Engineer: The binder covers a loop-rich surface of a bacterial gamma-glutamylcyclotransferase, lined with aromatic and charged side chains.

The target sequence is: MYYFAYGSNMNLDQMKIRCPDSIFIRRVFLTGYRFVYDGKSYSRRGGVANIVKSAEDIVWGGLFEITESCLKNLDEYEGYPSFYNRKEFQVQDDERNFFNAIAYYRTGKVPSEPSSSYRQEVIQGARDCGLPEEYIKENL

The starting 70-residue minibinder is: QETEEERRERLRKEAQKETAAFVARQKKRLKAAKDLPEEEREKLKAEVEEEIDDVIAKTFSRLPGVDPGV

Here is the predicted structure of the unmutated complex.
Amino acid sequence: MYYFAYGSNMNLDQMKIRCPDSIFIRRVFLTGYRFVYDGKSYSRRGGVANIVKSAEDIVWGGLFEITESCLKNLDEYEGYPSFYNRKEFQVQDDERNFFNAIAYYRTGKVPSEPSSSYRQEVIQGARDCGLPEEYIKENL
Amino acid sequence: QETEEERRERLRKEAQKETAAFVARQKKRLKAAKDLPEEEREKLKAEVEEEIDDVIAKTFSRLPGVDPGV
């Protein structure tokens, strides 16, 4: 099954620890959404990565192939279903190939600054996945 | 004799039960306030939503194993 990471799970070292049998495939993007840091996380000491509907925006991330065991591990890290929810989203690569991928999201949260360490993990993950540098500078 | 995995699952289930009761009480407050003036209802709604968000964040982000990444 496909998984779309847009936050610190893009960090390949972190993702390997959380999901040892995951395979990074390629960078992809989700249209009609915008990246934000919002809400509150006790363990991350600030806002955490989220996606919110925004008709003229996109979210870049990493596409991973994962197992059911991997999804169970991720569900625990993300506090699913109470802290984050999840569903399938349609993402695409640079060559107009489309994938239905699971991603975590939250609704009804107020924008909030992340800790500097969490932000740097997201930025490093974005670079691990080869996301466009202008996207990283403007959005993460 | 509880494994770490069993402990994490038990704590997660306890957290779900506690927060469900709290959320149900907050939803009751909003329903009981339906006849208030609109300004007062909007203020109460914002307070309730923030209280729910705070309880969820404190409860679930403190559980062993919860470390948001997405």

How do they fit together?

Analyst: All structures and outcomes here are computed, and none is measured. The binder's second helix lies along target K40, Y42, S82, F83 and K109, while its first helix reaches target E76. Its tail loop ends with V70 among target Y6, A49, Y84 and Y104.

Engineer: The first trial is G69N, in that tail. What happens?

Analyst: The design is predicted to bind worse. Binder G69 hydrogen-bonds through its backbone to target S8 and E78, and with asparagine no reliable pose emerges. The spot may lack room for a side chain, or need glycine's backbone freedom.

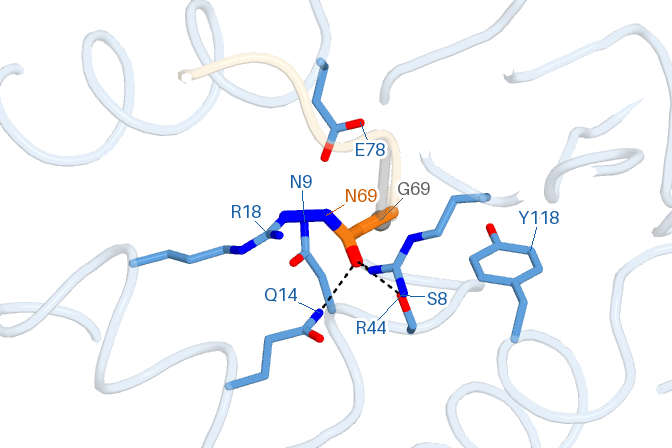
G69N is shown near target S8 and E78, with the old side chain gray, the new one orange and target residues blue. These views use one predicted model apiece and draw its polar contacts as dashes; a bond that most other predictions lack is treated as absent in the text.

Engineer: What about S61G, in the second helix?

Analyst: Predicted affinity is essentially unchanged. The serine rests against target S41, Y42 and F83 and hydrogen-bonds to the Y42 backbone, whereas glycine only grazes Y42. Those contacts appear dispensable. The starting design remains the incumbent.

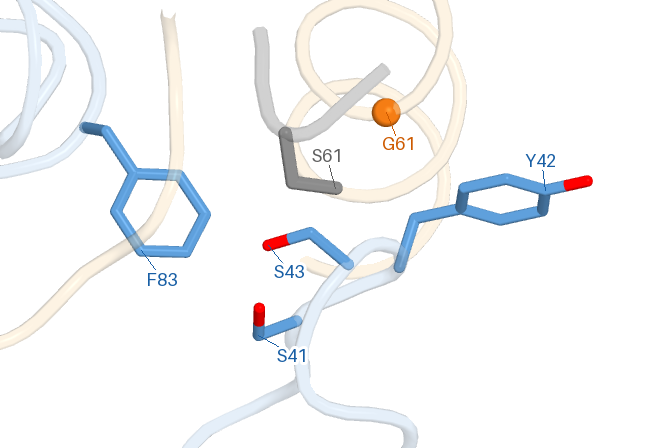
S61G is shown beside target S41, Y42, S43 and F83.

Engineer: And R8I/P68R?

Analyst: The modelled interface deteriorates. Binder R8 forms a salt bridge with target E76, and binder P68 nestles against target V48, F83 and Y84. The variant has no dependable pose. Either removing the charge pair or putting a long cation in a hydrophobic niche could be responsible.

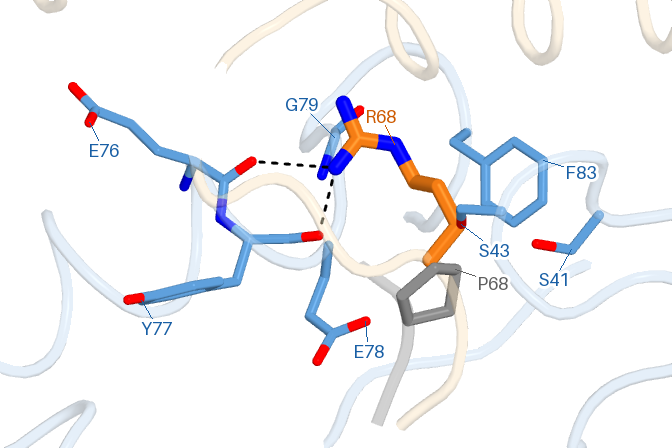
P68R is shown near target S41, Y77 and F83.

Engineer: How does Q16H/K28A fare, in the first helix?

Analyst: Predicted affinity rises sharply, and this becomes the incumbent. Binder Q16 only brushes target P81 and S82. Histidine lies against target Y80, P81 and S82, hydrogen-bonding to the Y80 backbone and to S82, as suits a compact polar ring. Binder T19, E49 and E50 also gain contacts, while S61 loses some. Position 28 has no lasting target contact either way, so histidine is the likelier cause, though the pair is not separated.

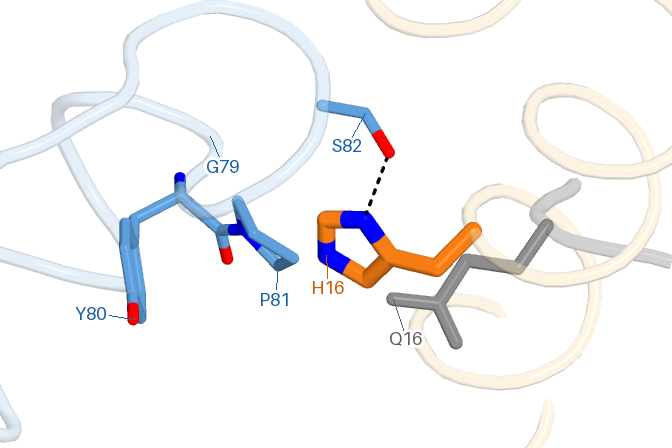
Q16H is shown beside target Y80, P81 and S82.

Engineer: From that incumbent, what does D54E/V70L do?

Analyst: It is predicted to bind worse. Glutamate keeps the salt bridge to target K40 and adds a hydrogen bond to target Y42. Leucine keeps valine's packing partners but loses a backbone hydrogen bond to target Y3. The larger residue may sit less comfortably, but the contacts do not clearly explain the decline.

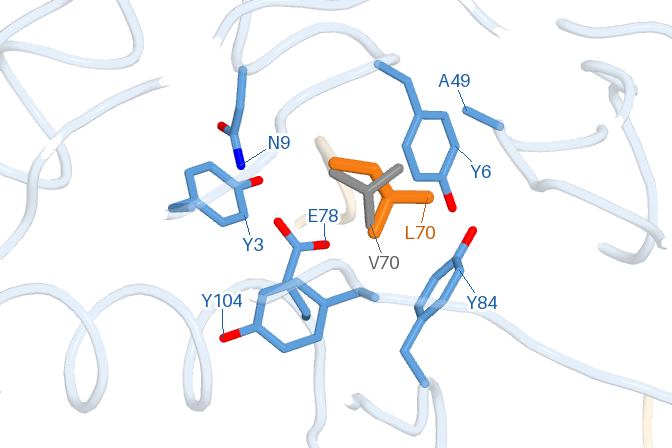
V70L is shown among target Y3, Y6, A49, Y84 and Y104.

Engineer: Next is E50F/P68N.

Analyst: Predicted affinity falls. Phenylalanine gives up binder E50's salt bridge to target K40 and finds no stable partner. Asparagine adds hydrogen bonds to target S41 and the Y77 backbone but loses proline's contact with target V48. Binder D53 also lets go of target G39 and K40. The new polar bonds apparently do not cover these losses.

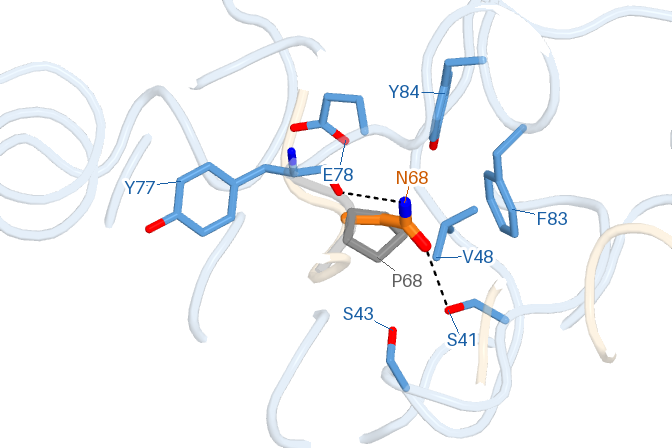
P68N is shown near target S41, V48, Y77 and F83.

Engineer: What comes of F60S/P68E?

Analyst: The modelled interface deteriorates severely. Binder F60 covers target G79, S82 and F83, while serine scarcely reaches F83. Glutamate at 68 hydrogen-bonds to target S41 and Y77 but leaves V48. Both replacements put polar groups where hydrophobic ones were, which plausibly accounts for the result.

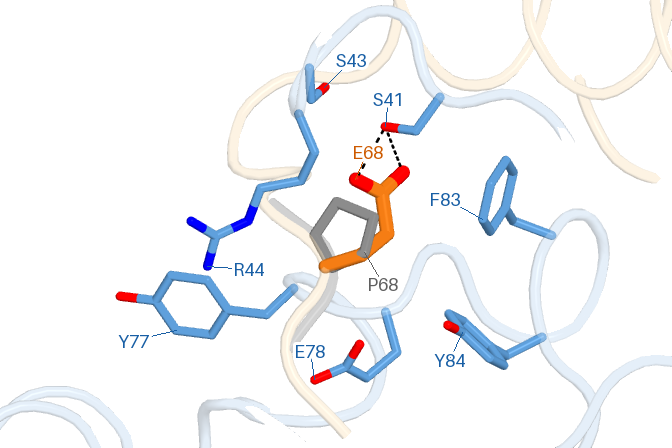
P68E is shown near target S41, R44, F83 and Y84.

Engineer: And E50D/I56M?

Analyst: Predicted affinity holds about level, so the incumbent stays. Aspartate preserves the salt bridge to target K40, and methionine keeps isoleucine's contact with target F83 while also reaching S82. Retaining the charge at one site and the hydrophobic character at the other seems sufficient.

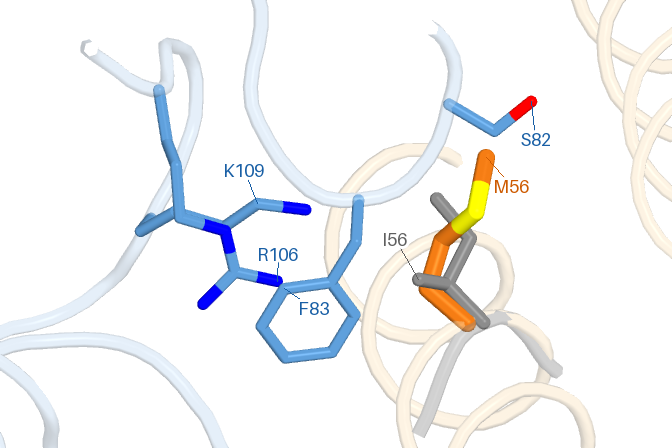
I56M is shown beside target S82 and F83.

Engineer: What does I56D do by itself?

Analyst: This variant is predicted to bind worse. Aspartate still touches target F83 and gains salt bridges to target R106 and K109. However, binder D53 loses its contact with target G39 and its bond to the K40 backbone, and binder T19 leaves target S82. A charge against an aromatic ring may cost more than the new bridges return.

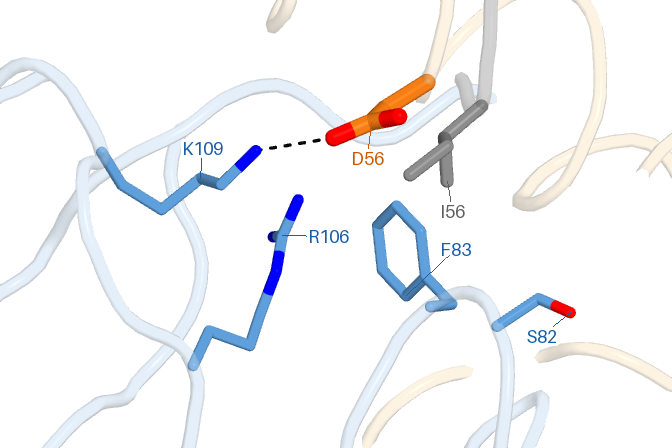
I56D is shown with target F83, R106 and K109.

Engineer: How about D54L/K58A?

Analyst: Predicted affinity falls steeply. Leucine touches target K40 but cannot replace aspartate's salt bridge, and binder E50's bridge to that lysine disappears too. Alanine hardly reaches target Y42, against which binder K58 rests. Lost charge pairing and lost packing could both contribute.

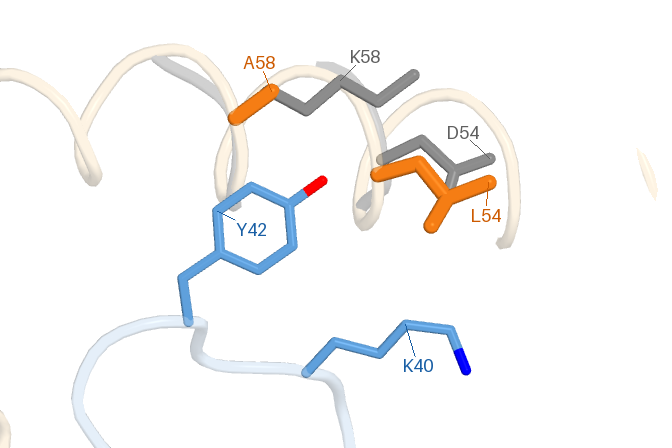
D54L and K58A are shown beside target K40 and Y42.

Engineer: What is the outcome for H16Q/P68F?

Analyst: The design is predicted to bind much worse. Glutamine loses histidine's hydrogen bonds and merely skims target Y80, P81 and S82. Phenylalanine touches more of the target than proline does, adding S41 and E78, yet binder T19, E49 and D53 lose contacts. The extra bulk offers no rescue, though its own effect is not isolated.

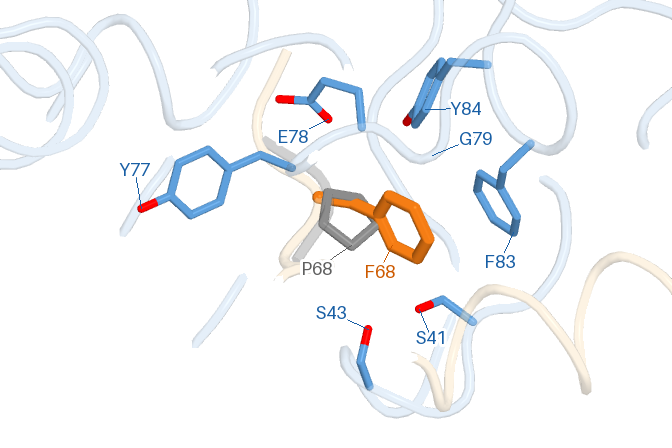
P68F is shown among target S41, E78, F83 and Y84.

Engineer: And G65F/V66L, early in the tail?

Analyst: The modelled interface deteriorates. Position 65 only grazes target E76 and Y77 with either residue. Leucine at 66 goes beyond valine's faint contacts, meeting target F83 and making a backbone hydrogen bond to target S43. These contacts do not explain the outcome, though losing a flexible glycine might strain the loop.

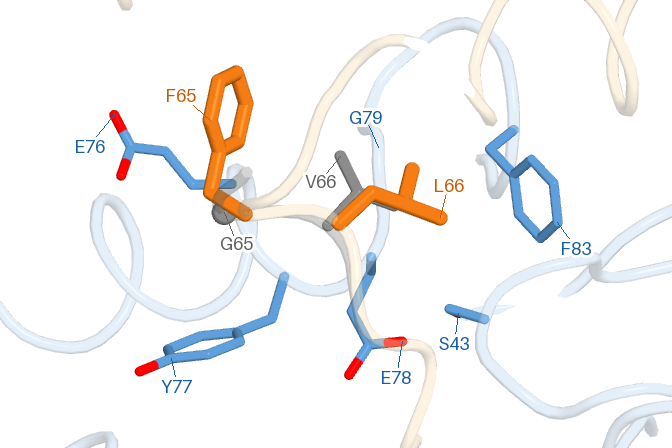
G65F and V66L are shown near target S43, E76, Y77 and F83.

Engineer: What about D54W/V66L?

Analyst: Predicted affinity falls a long way. Tryptophan lies against target K40 and Y42, giving up aspartate's salt bridge, and leucine again meets target F83. Binder K58, F60 and P68 lose contact with target Y42, G79 and Y84, respectively. As in the D54L trial, losing the acid is a plausible cause, but a second replacement clouds the picture.

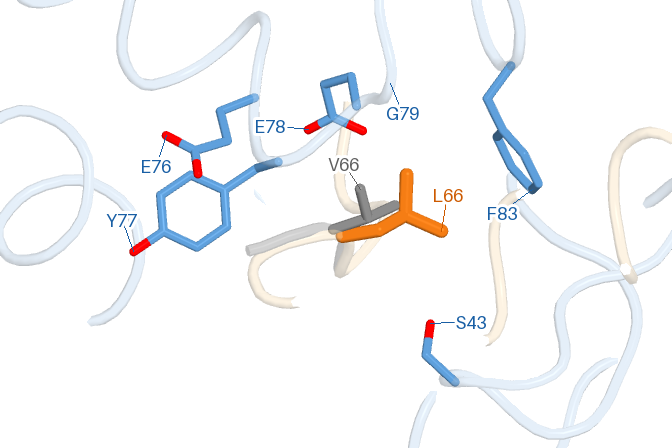
V66L is shown near target S43, G79 and F83.

Engineer: How does H16W fare?

Analyst: It is predicted to bind far worse, and no trustworthy pose is found. Tryptophan is probably too large to reproduce histidine's fit and hydrogen bonds at target Y80 and S82. Being aromatic is evidently not enough here.

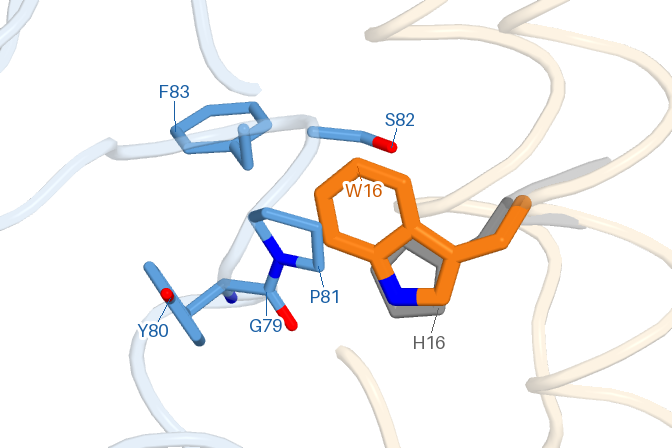
H16W is shown near target Y80, P81 and S82, with the variant overlaid on the earlier design's pose.

Engineer: Next comes D53M/I56V.

Analyst: The modelled interface deteriorates badly, leaving the binder without a convincing placement. In the incumbent, binder D53 forms salt bridges with target R106 and K109 and hydrogen-bonds to the target K40 backbone. Methionine's side chain cannot take over those roles, and valine shortens the side chain facing target F83. The lost acid is the stronger suspect, but it is not tested alone.

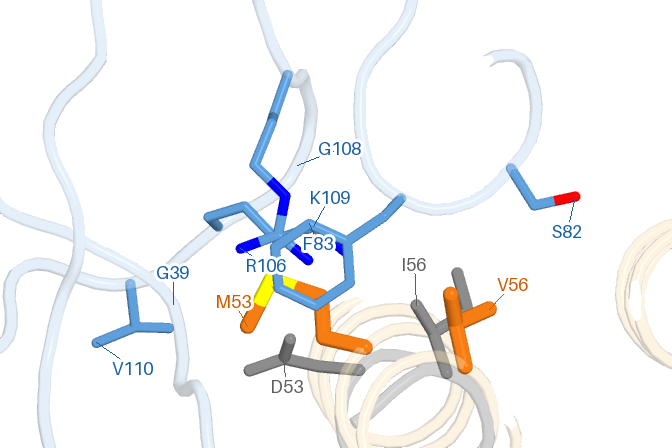
D53M and I56V are shown near target F83, R106 and K109, with the variant overlaid on the earlier design's pose.

Engineer: What does V55F do, in the second helix?

Analyst: Predicted affinity rises, making this the new incumbent. Neither valine nor phenylalanine keeps up any contact with the target, so the interface offers no explanation. The ring might improve packing within the binder, but that is conjecture.

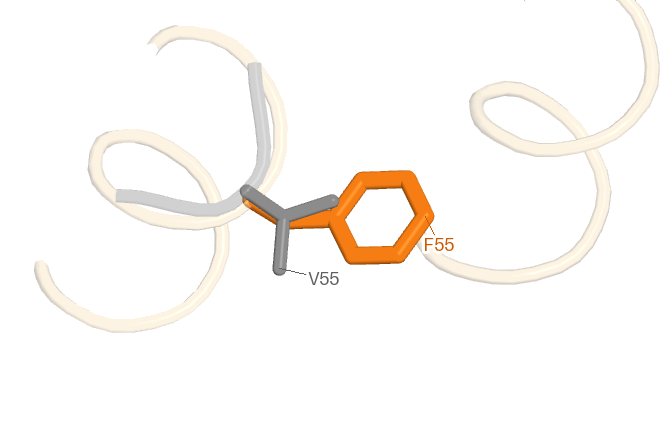
V55F is shown with no target residue near enough to draw.

Engineer: And I56P?

Analyst: The design is predicted to bind much worse. Proline gives up isoleucine's contact with target F83 and only brushes S82. Binder E49 also leaves target G108, and binder D53 loses its bridge to target R106. Proline lacks the backbone hydrogen a helix needs, so it probably distorts this stretch.

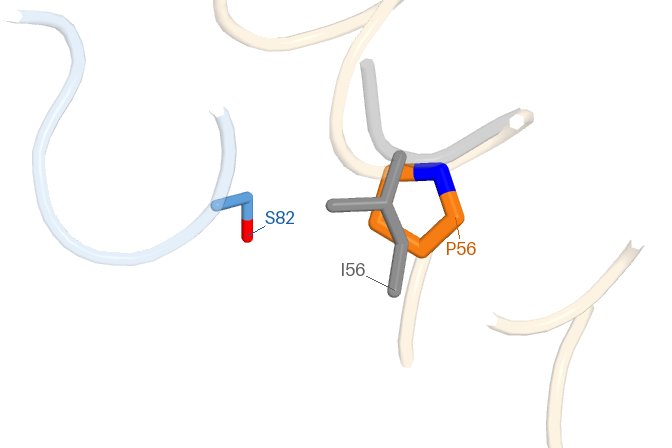
I56P is shown near target S82, with the old binder overlaid on the new pose.

Engineer: What happens with E49D/F60M?

Analyst: The modelled interface improves, and both replacements enter the incumbent. The shorter aspartate largely withdraws from target G108. Methionine keeps phenylalanine's contacts with target S82 and F83 but releases G79, which binder V66 now covers, while binder I56 reaches target S82. A flexible hydrophobic chain may let its neighbors settle, although either replacement could be responsible.

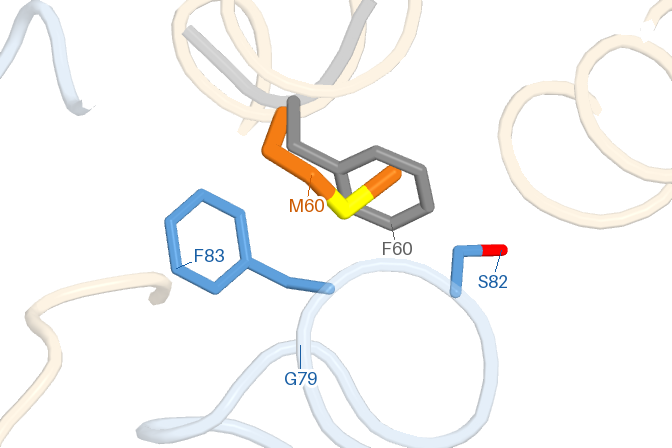
F60M is shown beside target G79, S82 and F83.

Engineer: And H16Q/M60F?

Analyst: Predicted affinity falls sharply. Glutamine again loses the hydrogen bonds to target Y80 and S82. Phenylalanine regains target G79, but binder T19 and I56 leave target S82, and binder R12 stops packing against target E76. Both reversions may contribute, and the result agrees with the other trials that remove H16.

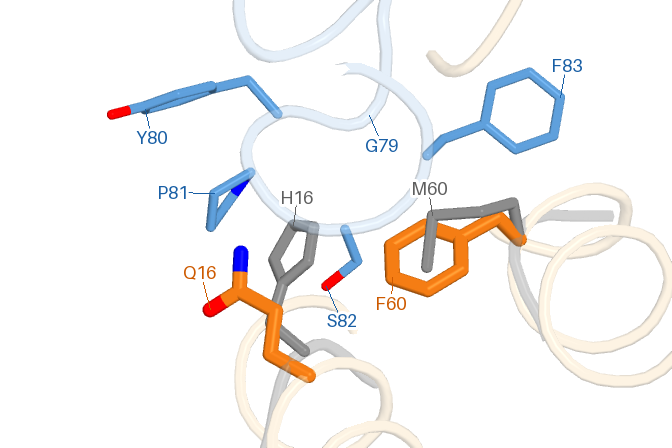
H16Q and M60F are shown near target Y80, P81, S82 and F83.

Engineer: Which design is best overall?

Analyst: The one carrying Q16H/K28A/E49D/V55F/F60M. It is predicted to bind far better than the start, with a confidently modelled interface.

Its sequence is: QETEEERRERLRKEAHKETAAFVARQKARLKAAKDLPEEEREKLKAEVDEEIDDFIAKTMSRLPGVDPGV

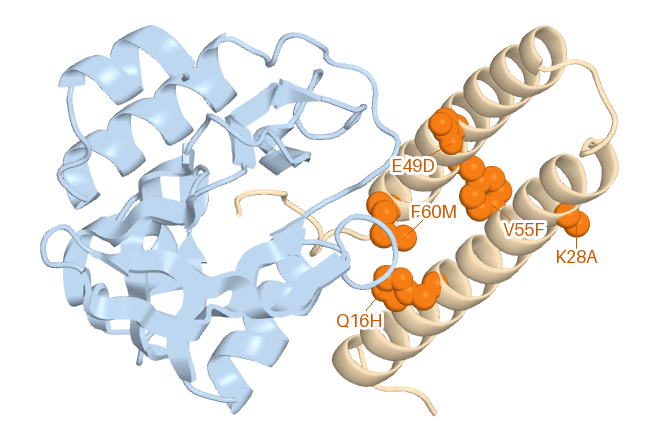
The final complex is shown with the target pale blue, the binder pale orange and the side chains that differ from the start as orange spheres.

Engineer: So what does this target want from a binder?

Analyst: The predictions favor histidine at binder position 16, against target Y80, P81 and S82. They favor acids at 50 and 54, facing target K40, and at 53, facing target R106 and K109. Over target S82 and F83, they favor hydrophobic side chains: isoleucine or methionine at 56, and methionine at 60 in combination with D49. Phenylalanine at 55 helps without touching the target.

In the tail, the favored design keeps D67 paired with target R18 and R44, P68 against target F83 and Y84, glycine at 69, and V70 in the aromatic pocket. The predictions argue against tryptophan at 16, aspartate or proline at 56, and asparagine at 69. Less directly, since those replacements come in pairs, they discourage removing the second helix's acids, putting serine at 60, replacing P68 or enlarging the tail. Added contacts alone do not ensure higher predicted affinity.